# Fitting a nanobody to ribosomal protein bS18

How does a binder grip a surface where charged and oily side chains sit side by side? Charged groups give up water reluctantly unless offered a polar partner, while hydrophobic ones need a close fit. This site on bS18, a protein of the small bacterial ribosomal subunit, poses both problems.

Target sequence: MAKKQRQKRRRDKRSGAGPTKRKPCPFCRDKIDTVDYRDAEGLRRFLSDKGKIRSSRVTGCCRRHQSQLARAIKRARELALLPYVIEK

Starting nanobody: QVQLQESGGGLVQAGSSLRLACAATGSISKVDAMGWYRQAPGKQRGMVAIITKKDIIDYADSVKGRFTISRDNAKNTVYLQMNSLKPEDTATYYCHAQYHYYYSGRWRTDGYWGQGTQVTVSS

Structure prediction before any mutation:
């Protein structure tokens, strides 16, 4: 009954309207050098509803701070300050 | 609901020891971690020590080697042994319990606080 149509993957070019407008990294904007794993409330906003670490496209973090963010969240999970991902 | 009751605070001289206790009651089987936070006048509340359900422990750098967190599961009580106290340790100490739960397809976090116990360390 369910017809599964295999859709061809398309590599769509990202729309380039306004390419010079770039939001600054929230940590760079606030002059934060190191992401603090103990700041669970501040880190919670970088998790999805299922507890996944949001990608850098969503967070706006620069590469350095996104890497620090990921490490900080993983440490915070070990300390039960933040949740693990829901896999359902 | 979790209720937390702190005890063991007081006024002591520098170099002395104190042992804080935090008795937990209510729906404690769901608690993922308990810990101690402190707040001095004019400062933000900061983590002192945390112990998870799996006995993973962390301390603030300023208290490492002097403070020890432990848990007595029979009494549902978490302790903070504070040795070599300094005037800088003067603060209100709060017990904290937290747990994560799943509701409406989303993770939530609840945190429960005690009323606090005063620790004052004089020179």

Every structure and binding effect described here comes from computational prediction, with nothing measured. Residues are numbered sequentially along each chain, not by an antibody scheme. Each candidate makes substitutions in the binding loops (CDRs) of the parent, the best design so far.

## 1. I56W and H100V

The binder's Ile56, in CDR2, grazes target Arg75, Glu78 and Leu79. Its His100, in CDR3, hydrogen-bonds to the target's Ala80 backbone and rests against Leu82 and Pro83. Is the I56W, H100V candidate predicted to bind more tightly or more loosely than the parent?

Far more loosely, so the parent stays. No reliable bound arrangement emerges, and the blame cannot be divided between the substitutions.

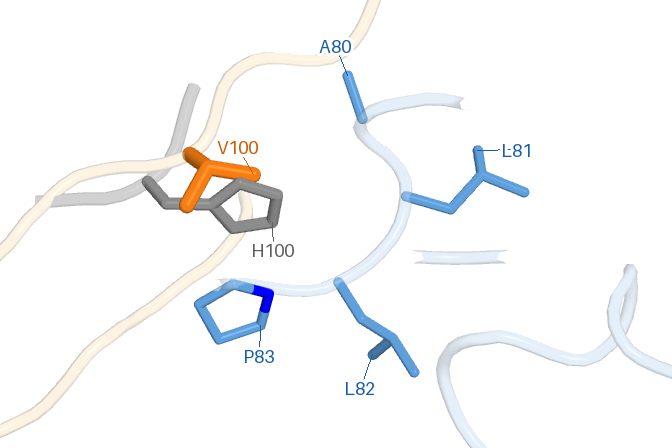
H100V near target Ala80, Leu82 and Pro83, with the old side chain gray, the new one orange and the target's residues blue. Dashes in these pictures mark polar contacts in a single prediction; only those that persist from model to model count as bonds in the text.

## 2. T52I

Thr52 in CDR2 lies against target Leu79. With T52I, does the modelled nanobody hold on as well as before?

No, it holds far less well, and the candidate is dropped. It has no dependable position on the target, perhaps because isoleucine is too bulky here or threonine's hydroxyl supports the loop.

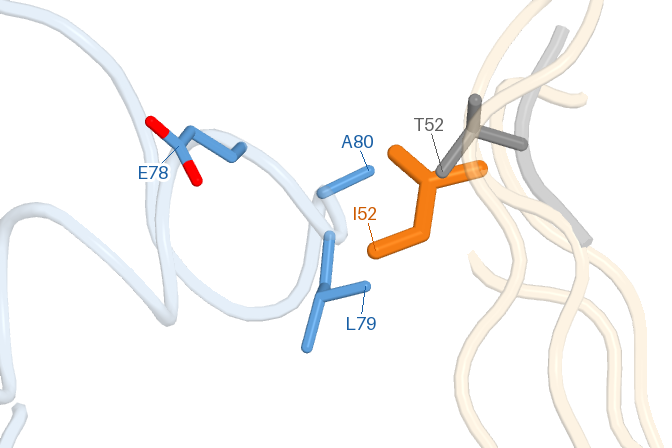
T52I laid onto the parent's pose, beside target Glu78, Leu79 and Ala80.

## 3. W107Y

Trp107 in CDR3 lies against target Lys50, Pro83 and Ile86, with hydrogen bonds to Arg44 and the backbone of Asp49 and Tyr84. Would W107Y change predicted binding?

Yes, it weakens, so tryptophan stays. Tyrosine contacts target Arg44 and Pro83 but loses the rest, suggesting that its smaller ring cannot span this patch.

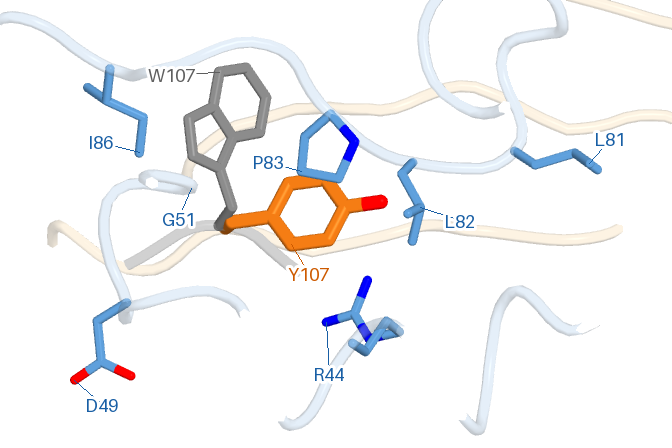
W107Y among target Arg44, Asp49, Pro83 and Ile86.

## 4. I50W

Ile50 in CDR2 touches target Leu81. Would I50W help or hurt the interaction?

It is predicted to help, and this candidate becomes the parent. Trp50 covers both Leu79 and Leu81 of the target and hydrogen-bonds to the Leu79 backbone. A broad ring with an NH donor probably suits leucines beside an available carbonyl, enough to outweigh binder Gln98 losing its bond to target Ala80.

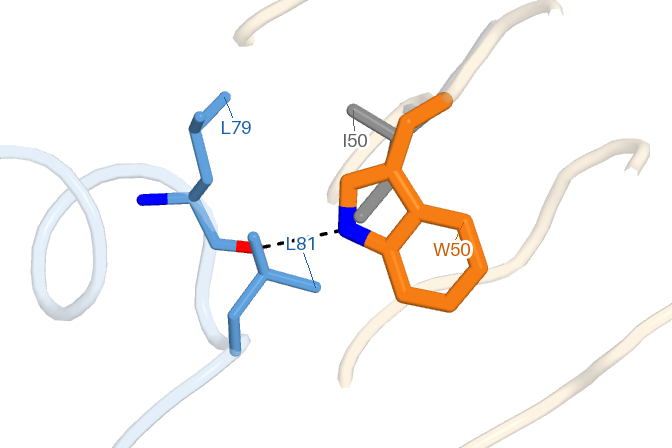
I50W beside target Leu79 and Leu81.

## 5. A33I

Ala33 in CDR1 only brushes target Leu79 and Ala80. How does A33I compare with the parent?

It is predicted to do far worse and is discarded. No convincing complex forms, so alanine's light contact may conceal a space too tight for a branched side chain.

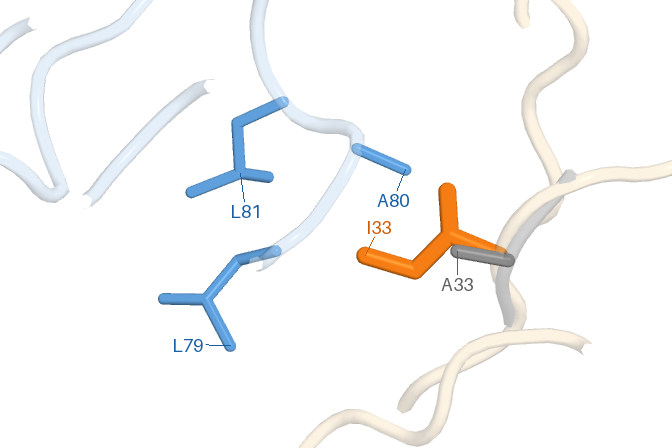
A33I laid onto the parent's pose, near target Leu79, Ala80 and Leu81.

## 6. Q98R and R106K

In CDR3, Gln98 now skims target Ala80 and Leu81, while Arg106 leans on target Asp49. Do Q98R and R106K affect binding?

They seem to: predicted binding improves, and both are carried forward. Arg98 lies along target Leu81 and hydrogen-bonds to its backbone, despite the like charge of target Arg44 nearby. Lys106 keeps the Asp49 contact. Arginine's reach at 98 is a plausible explanation, but neither substitution is tested alone.

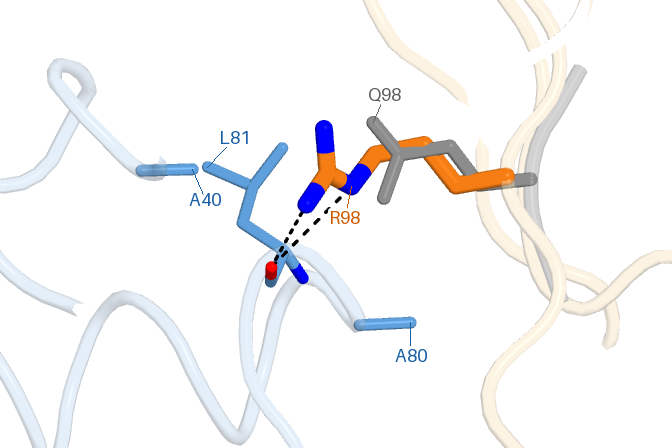
Q98R near target Ala40, Ala80 and Leu81.

## 7. A33I and G105Y

The binder's Ala33 lightly touches target Leu79 and Ala80, and Gly105 in CDR3 just reaches target Asp49. Do A33I and G105Y make a tighter or a looser predicted binder?

A much looser one, with no trustworthy pose, and neither is kept. A33I did similar damage alone, so this says little about tyrosine at 105.

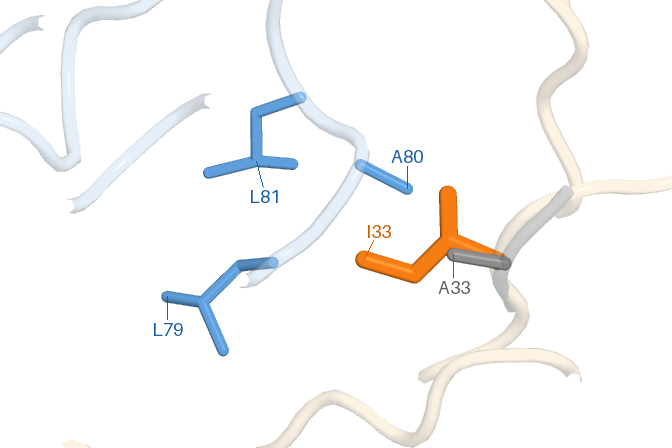
A33I beside target Leu79, Ala80 and Leu81.

## 8. H100N and G111Q

The binder's His100 bonds to the target's Ala80 backbone and touches Leu82 and Pro83. Gly111, also in CDR3, has no consistent partner. With H100N and G111Q, does the modelled nanobody hold on as well?

Yes, and even better, making this the new parent. Asn100 keeps the backbone bond while giving up the packing, and Gln111 hydrogen-bonds to target Glu41. That added link may explain the gain, though the substitutions arrive together.

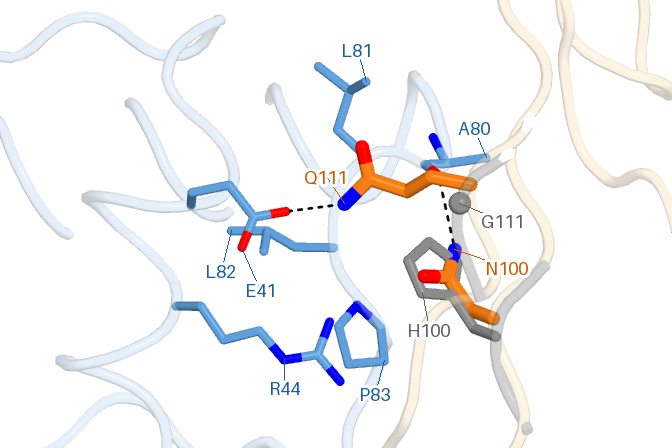
H100N and G111Q with target Glu41, Arg44 and Ala80 through Pro83.

## 9. W107Y

The binder's Trp107 retains its starting contacts and now also bonds to the backbone of target Lys50. Would W107Y leave this parent binding any differently?

Yes, more weakly in the prediction, so it is again rejected. Tyrosine keeps the main-chain bonds to target Arg44 and Asp49 and touches Gly51 and Pro83, but loses Lys50, Tyr84 and Ile86. Those contacts appear to need tryptophan's larger ring system.

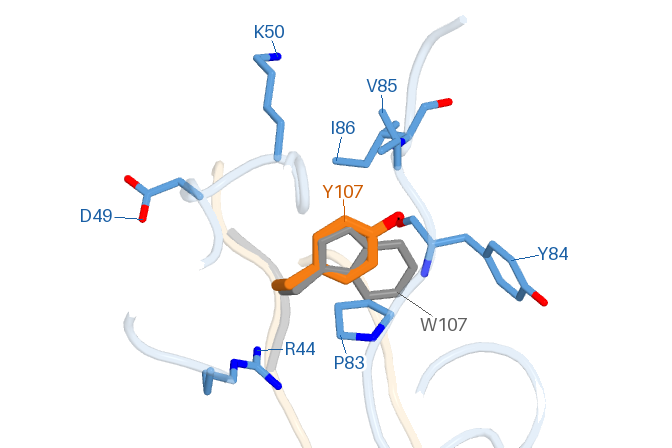
W107Y among target Arg44, Asp49, Lys50, Pro83, Tyr84 and Ile86.

## 10. A33F and T109E

The binder's Ala33 grazes target Leu79 and Ala80, while Thr109 in CDR3 hydrogen-bonds to target Arg44. Would A33F with T109E help or hurt?

The pair hurts predicted binding badly and is dropped. The nanobody cannot be placed with confidence. Crowding at 33 would fit the isoleucine results, although Glu109 may contribute.

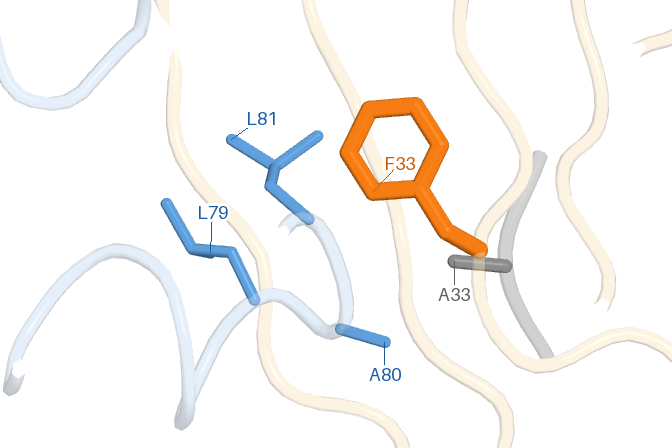
A33F laid onto the parent's pose, near target Leu79, Ala80 and Leu81.

## 11. T52Q and Y102W

The binder's Thr52 rests on target Leu79, and Tyr102 in CDR3 on target Lys50 and Ile86. How do T52Q and Y102W fare against the parent?

They are predicted to underperform it and are not kept. The packing survives, and Gln52 even adds a hydrogen bond to the target's Glu78 backbone, so the contacts do not explain the decline.

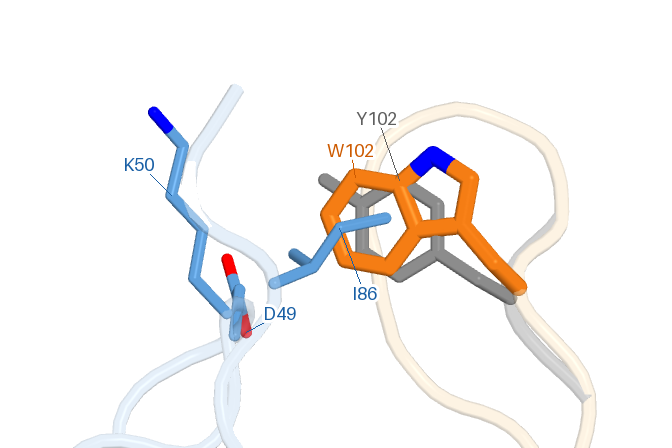
Y102W beside target Asp49, Lys50 and Ile86.

## 12. D32Y

Asp32 in CDR1 makes glancing contact with target Ala80. Does D32Y affect binding?

It seems to: predicted binding weakens sharply, and aspartate stays. Tyrosine touches Ala80 just as faintly, leaving the loss unexplained. An effect on the binder's own loop shape is one possibility.

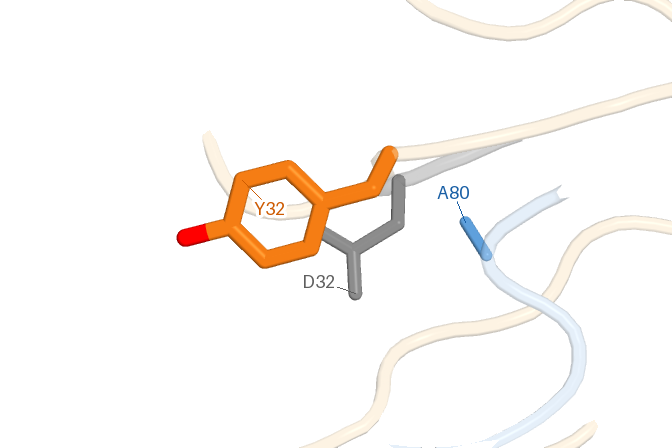
D32Y near target Ala80.

## 13. R108Q

Arg108 in CDR3 only skims target Arg44. Is the R108Q candidate a tighter or a looser binder?

Neither: its predicted affinity roughly matches the parent's, and the parent stays. Glutamine's contact is equally marginal, which may be why removing a like charge gains nothing.

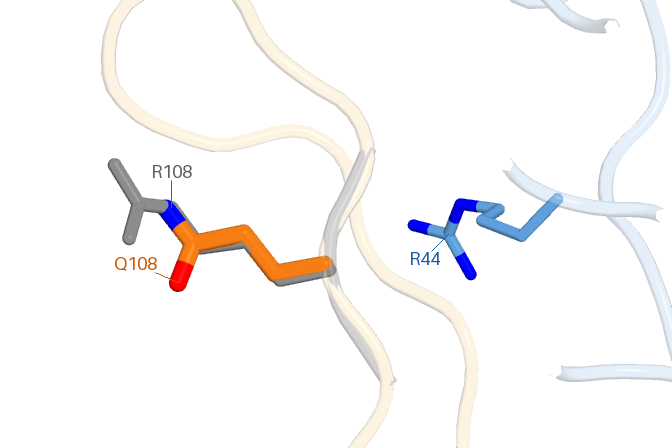
R108Q near target Arg44.

## 14. W50I and Q111E

The binder's Trp50 covers target Leu79 and Leu81, and its Gln111 bonds to target Glu41. With W50I and Q111E, does the modelled nanobody hold on as well?

No, it holds less well, and both are rejected. Ile50 keeps only Leu81, Glu111 has no steady partner, and a salt bridge that the parent's Arg98 now makes with target Glu41 disappears. A new bridge from binder Asp61 to target Arg38 does not compensate. Lost packing and repulsion between the glutamates could both contribute.

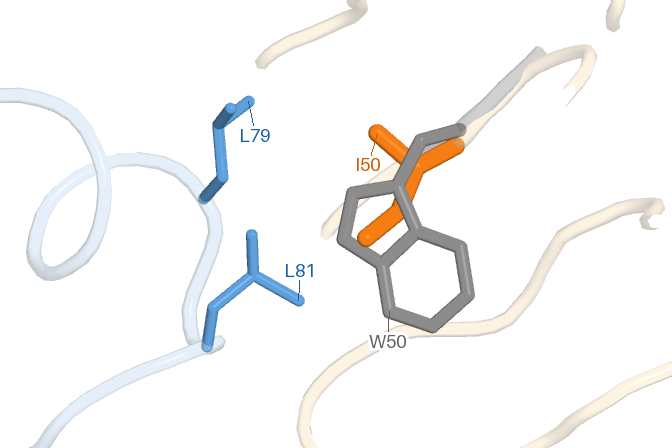
W50I beside target Leu79 and Leu81.

## 15. N100D and Y102G

The binder's Asn100 bonds to the target's Ala80 backbone, while its Tyr102 lies against target Lys50 and Ile86. Would N100D and Y102G change binding?

Yes, it is predicted to weaken, so the parent stands. Asp100 touches target Pro83 but loses the Ala80 bond, probably because a carboxylate has no hydrogen to donate. Gly102 scarcely reaches target Ile86, and binder Trp107 rearranges its contacts. Either substitution could be responsible.

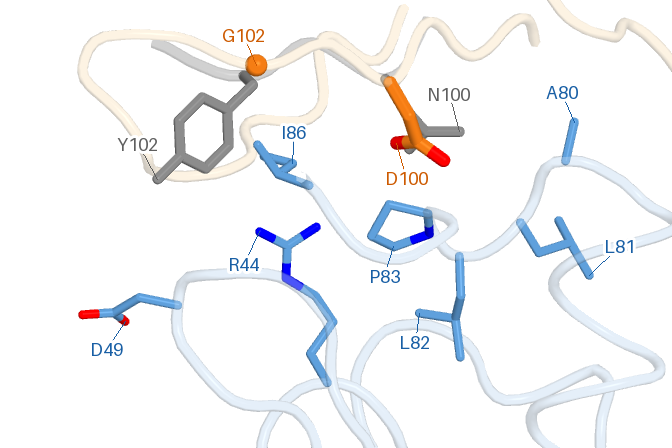
N100D and Y102G with target Arg44, Asp49, Ala80, Pro83 and Ile86.

## 16. R98Y and Y102M

The binder's Arg98 pairs with target Glu41 and bonds to the Leu81 backbone, and its Tyr102 touches target Lys50 and Ile86. Would R98Y and Y102M help or hurt?

They hurt predicted binding greatly and are discarded. Tyr98 merely rests on Leu81, Met102 keeps only Ile86, and binder Trp107 loses its bond to the Lys50 backbone. Giving up the salt bridge is probably costly, though its share is not isolated.

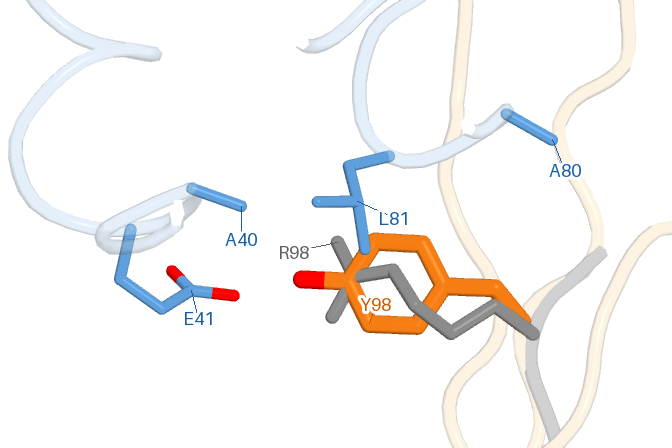
R98Y near target Ala40, Glu41, Ala80 and Leu81.

## 17. R108F

The binder's Arg108 sits just within reach of target Arg44. How does R108F compare with the parent?

Predicted binding is about the same, and the parent is retained. Phenylalanine hardly meets Arg44 either. With charged, polar and aromatic residues faring alike, this side chain appears to contribute little.

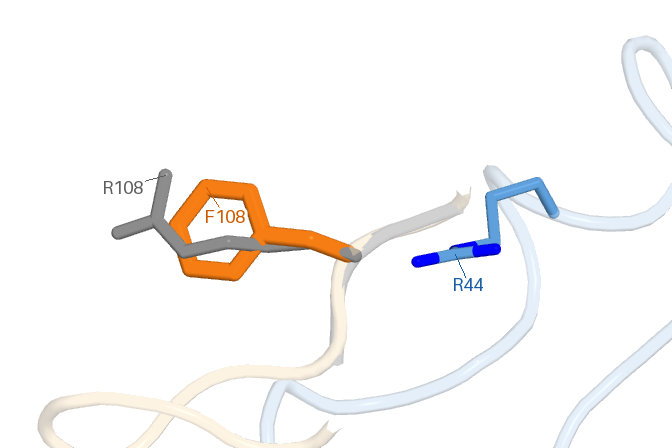
R108F near target Arg44.

## 18. Q111H

The binder's Gln111 hydrogen-bonds to target Glu41. Does Q111H affect binding?

It seems to: computed binding weakens, so glutamine stays. His111 finds no steady contact, and the salt bridge from binder Arg98 to Glu41 is among the other losses. Glutamine's flexible amide may reach the carboxylate where a rigid ring cannot, and may help hold that bridge in place.

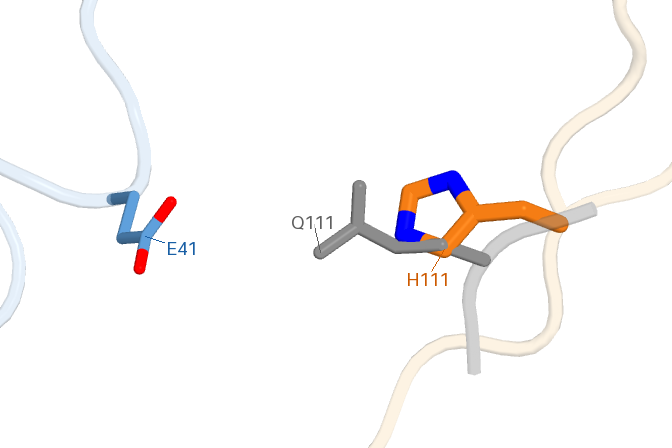
Q111H near target Glu41.

## 19. T109N

The binder's Thr109 hydrogen-bonds to target Arg44. Does T109N make a tighter or a looser predicted binder?

A looser one, and it is not adopted. Asn109 has no lasting contact. Other CDR3 residues gain some contacts, but Arg98 and Trp107 lose their bonds to the target backbone at Leu81 and Asp49, respectively. Threonine's shape and hydroxyl placement seem to matter beyond simple polarity.

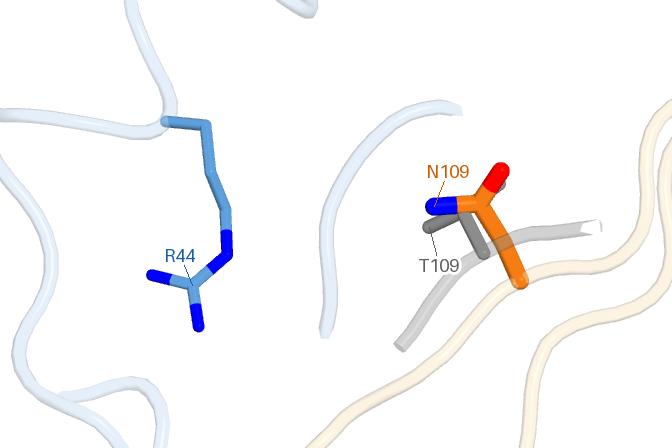
T109N near target Arg44.

## What this target wants from a binder

The best design carries I50W, Q98R, H100N, R106K and G111Q. It is predicted to bind far better than the starting nanobody, with a confidently modelled interface.

Final sequence: QVQLQESGGGLVQAGSSLRLACAATGSISKVDAMGWYRQAPGKQRGMVAWITKKDIIDYADSVKGRFTISRDNAKNTVYLQMNSLKPEDTATYYCHARYNYYYSGKWRTDQYWGQGTQVTVSS

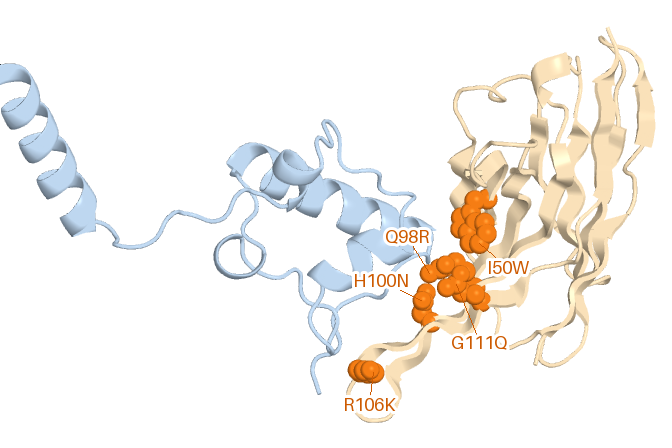
The final complex, with the target pale blue, the binder pale orange and the side chains that differ from the start as orange spheres.

The predictions favor large aromatics that combine packing with hydrogen bonds to the target's backbone. Binder Trp50 does this at target Leu79 and Leu81, and binder Trp107 across target Lys50, Pr83's loop and Ile86. Single substitutions support tryptophan at both positions. Binder Tyr102 also covers Lys50 and Ile86, though it is never changed alone.

Around these rings, the predictions favor precisely placed polar groups: binder Arg98 and Gln111 facing target Glu41, binder Thr109 facing target Arg44, and a donor such as binder Asn100 facing the target's Ala80 backbone. Binder Asp58 forms salt bridges with target Arg38 and Arg75, and binder Met47 and Tyr59 also meet Arg38, but these positions go untested.

The predictions argue against larger side chains at binder Ala33 and Thr52, tyrosine in place of Asp32, and substitutions that give up the hydrogen bonds at 109 or 111. Light contact is no guarantee of freedom: binder position 108 accepts both replacements tried, while those at 32 and 33 bring large predicted losses.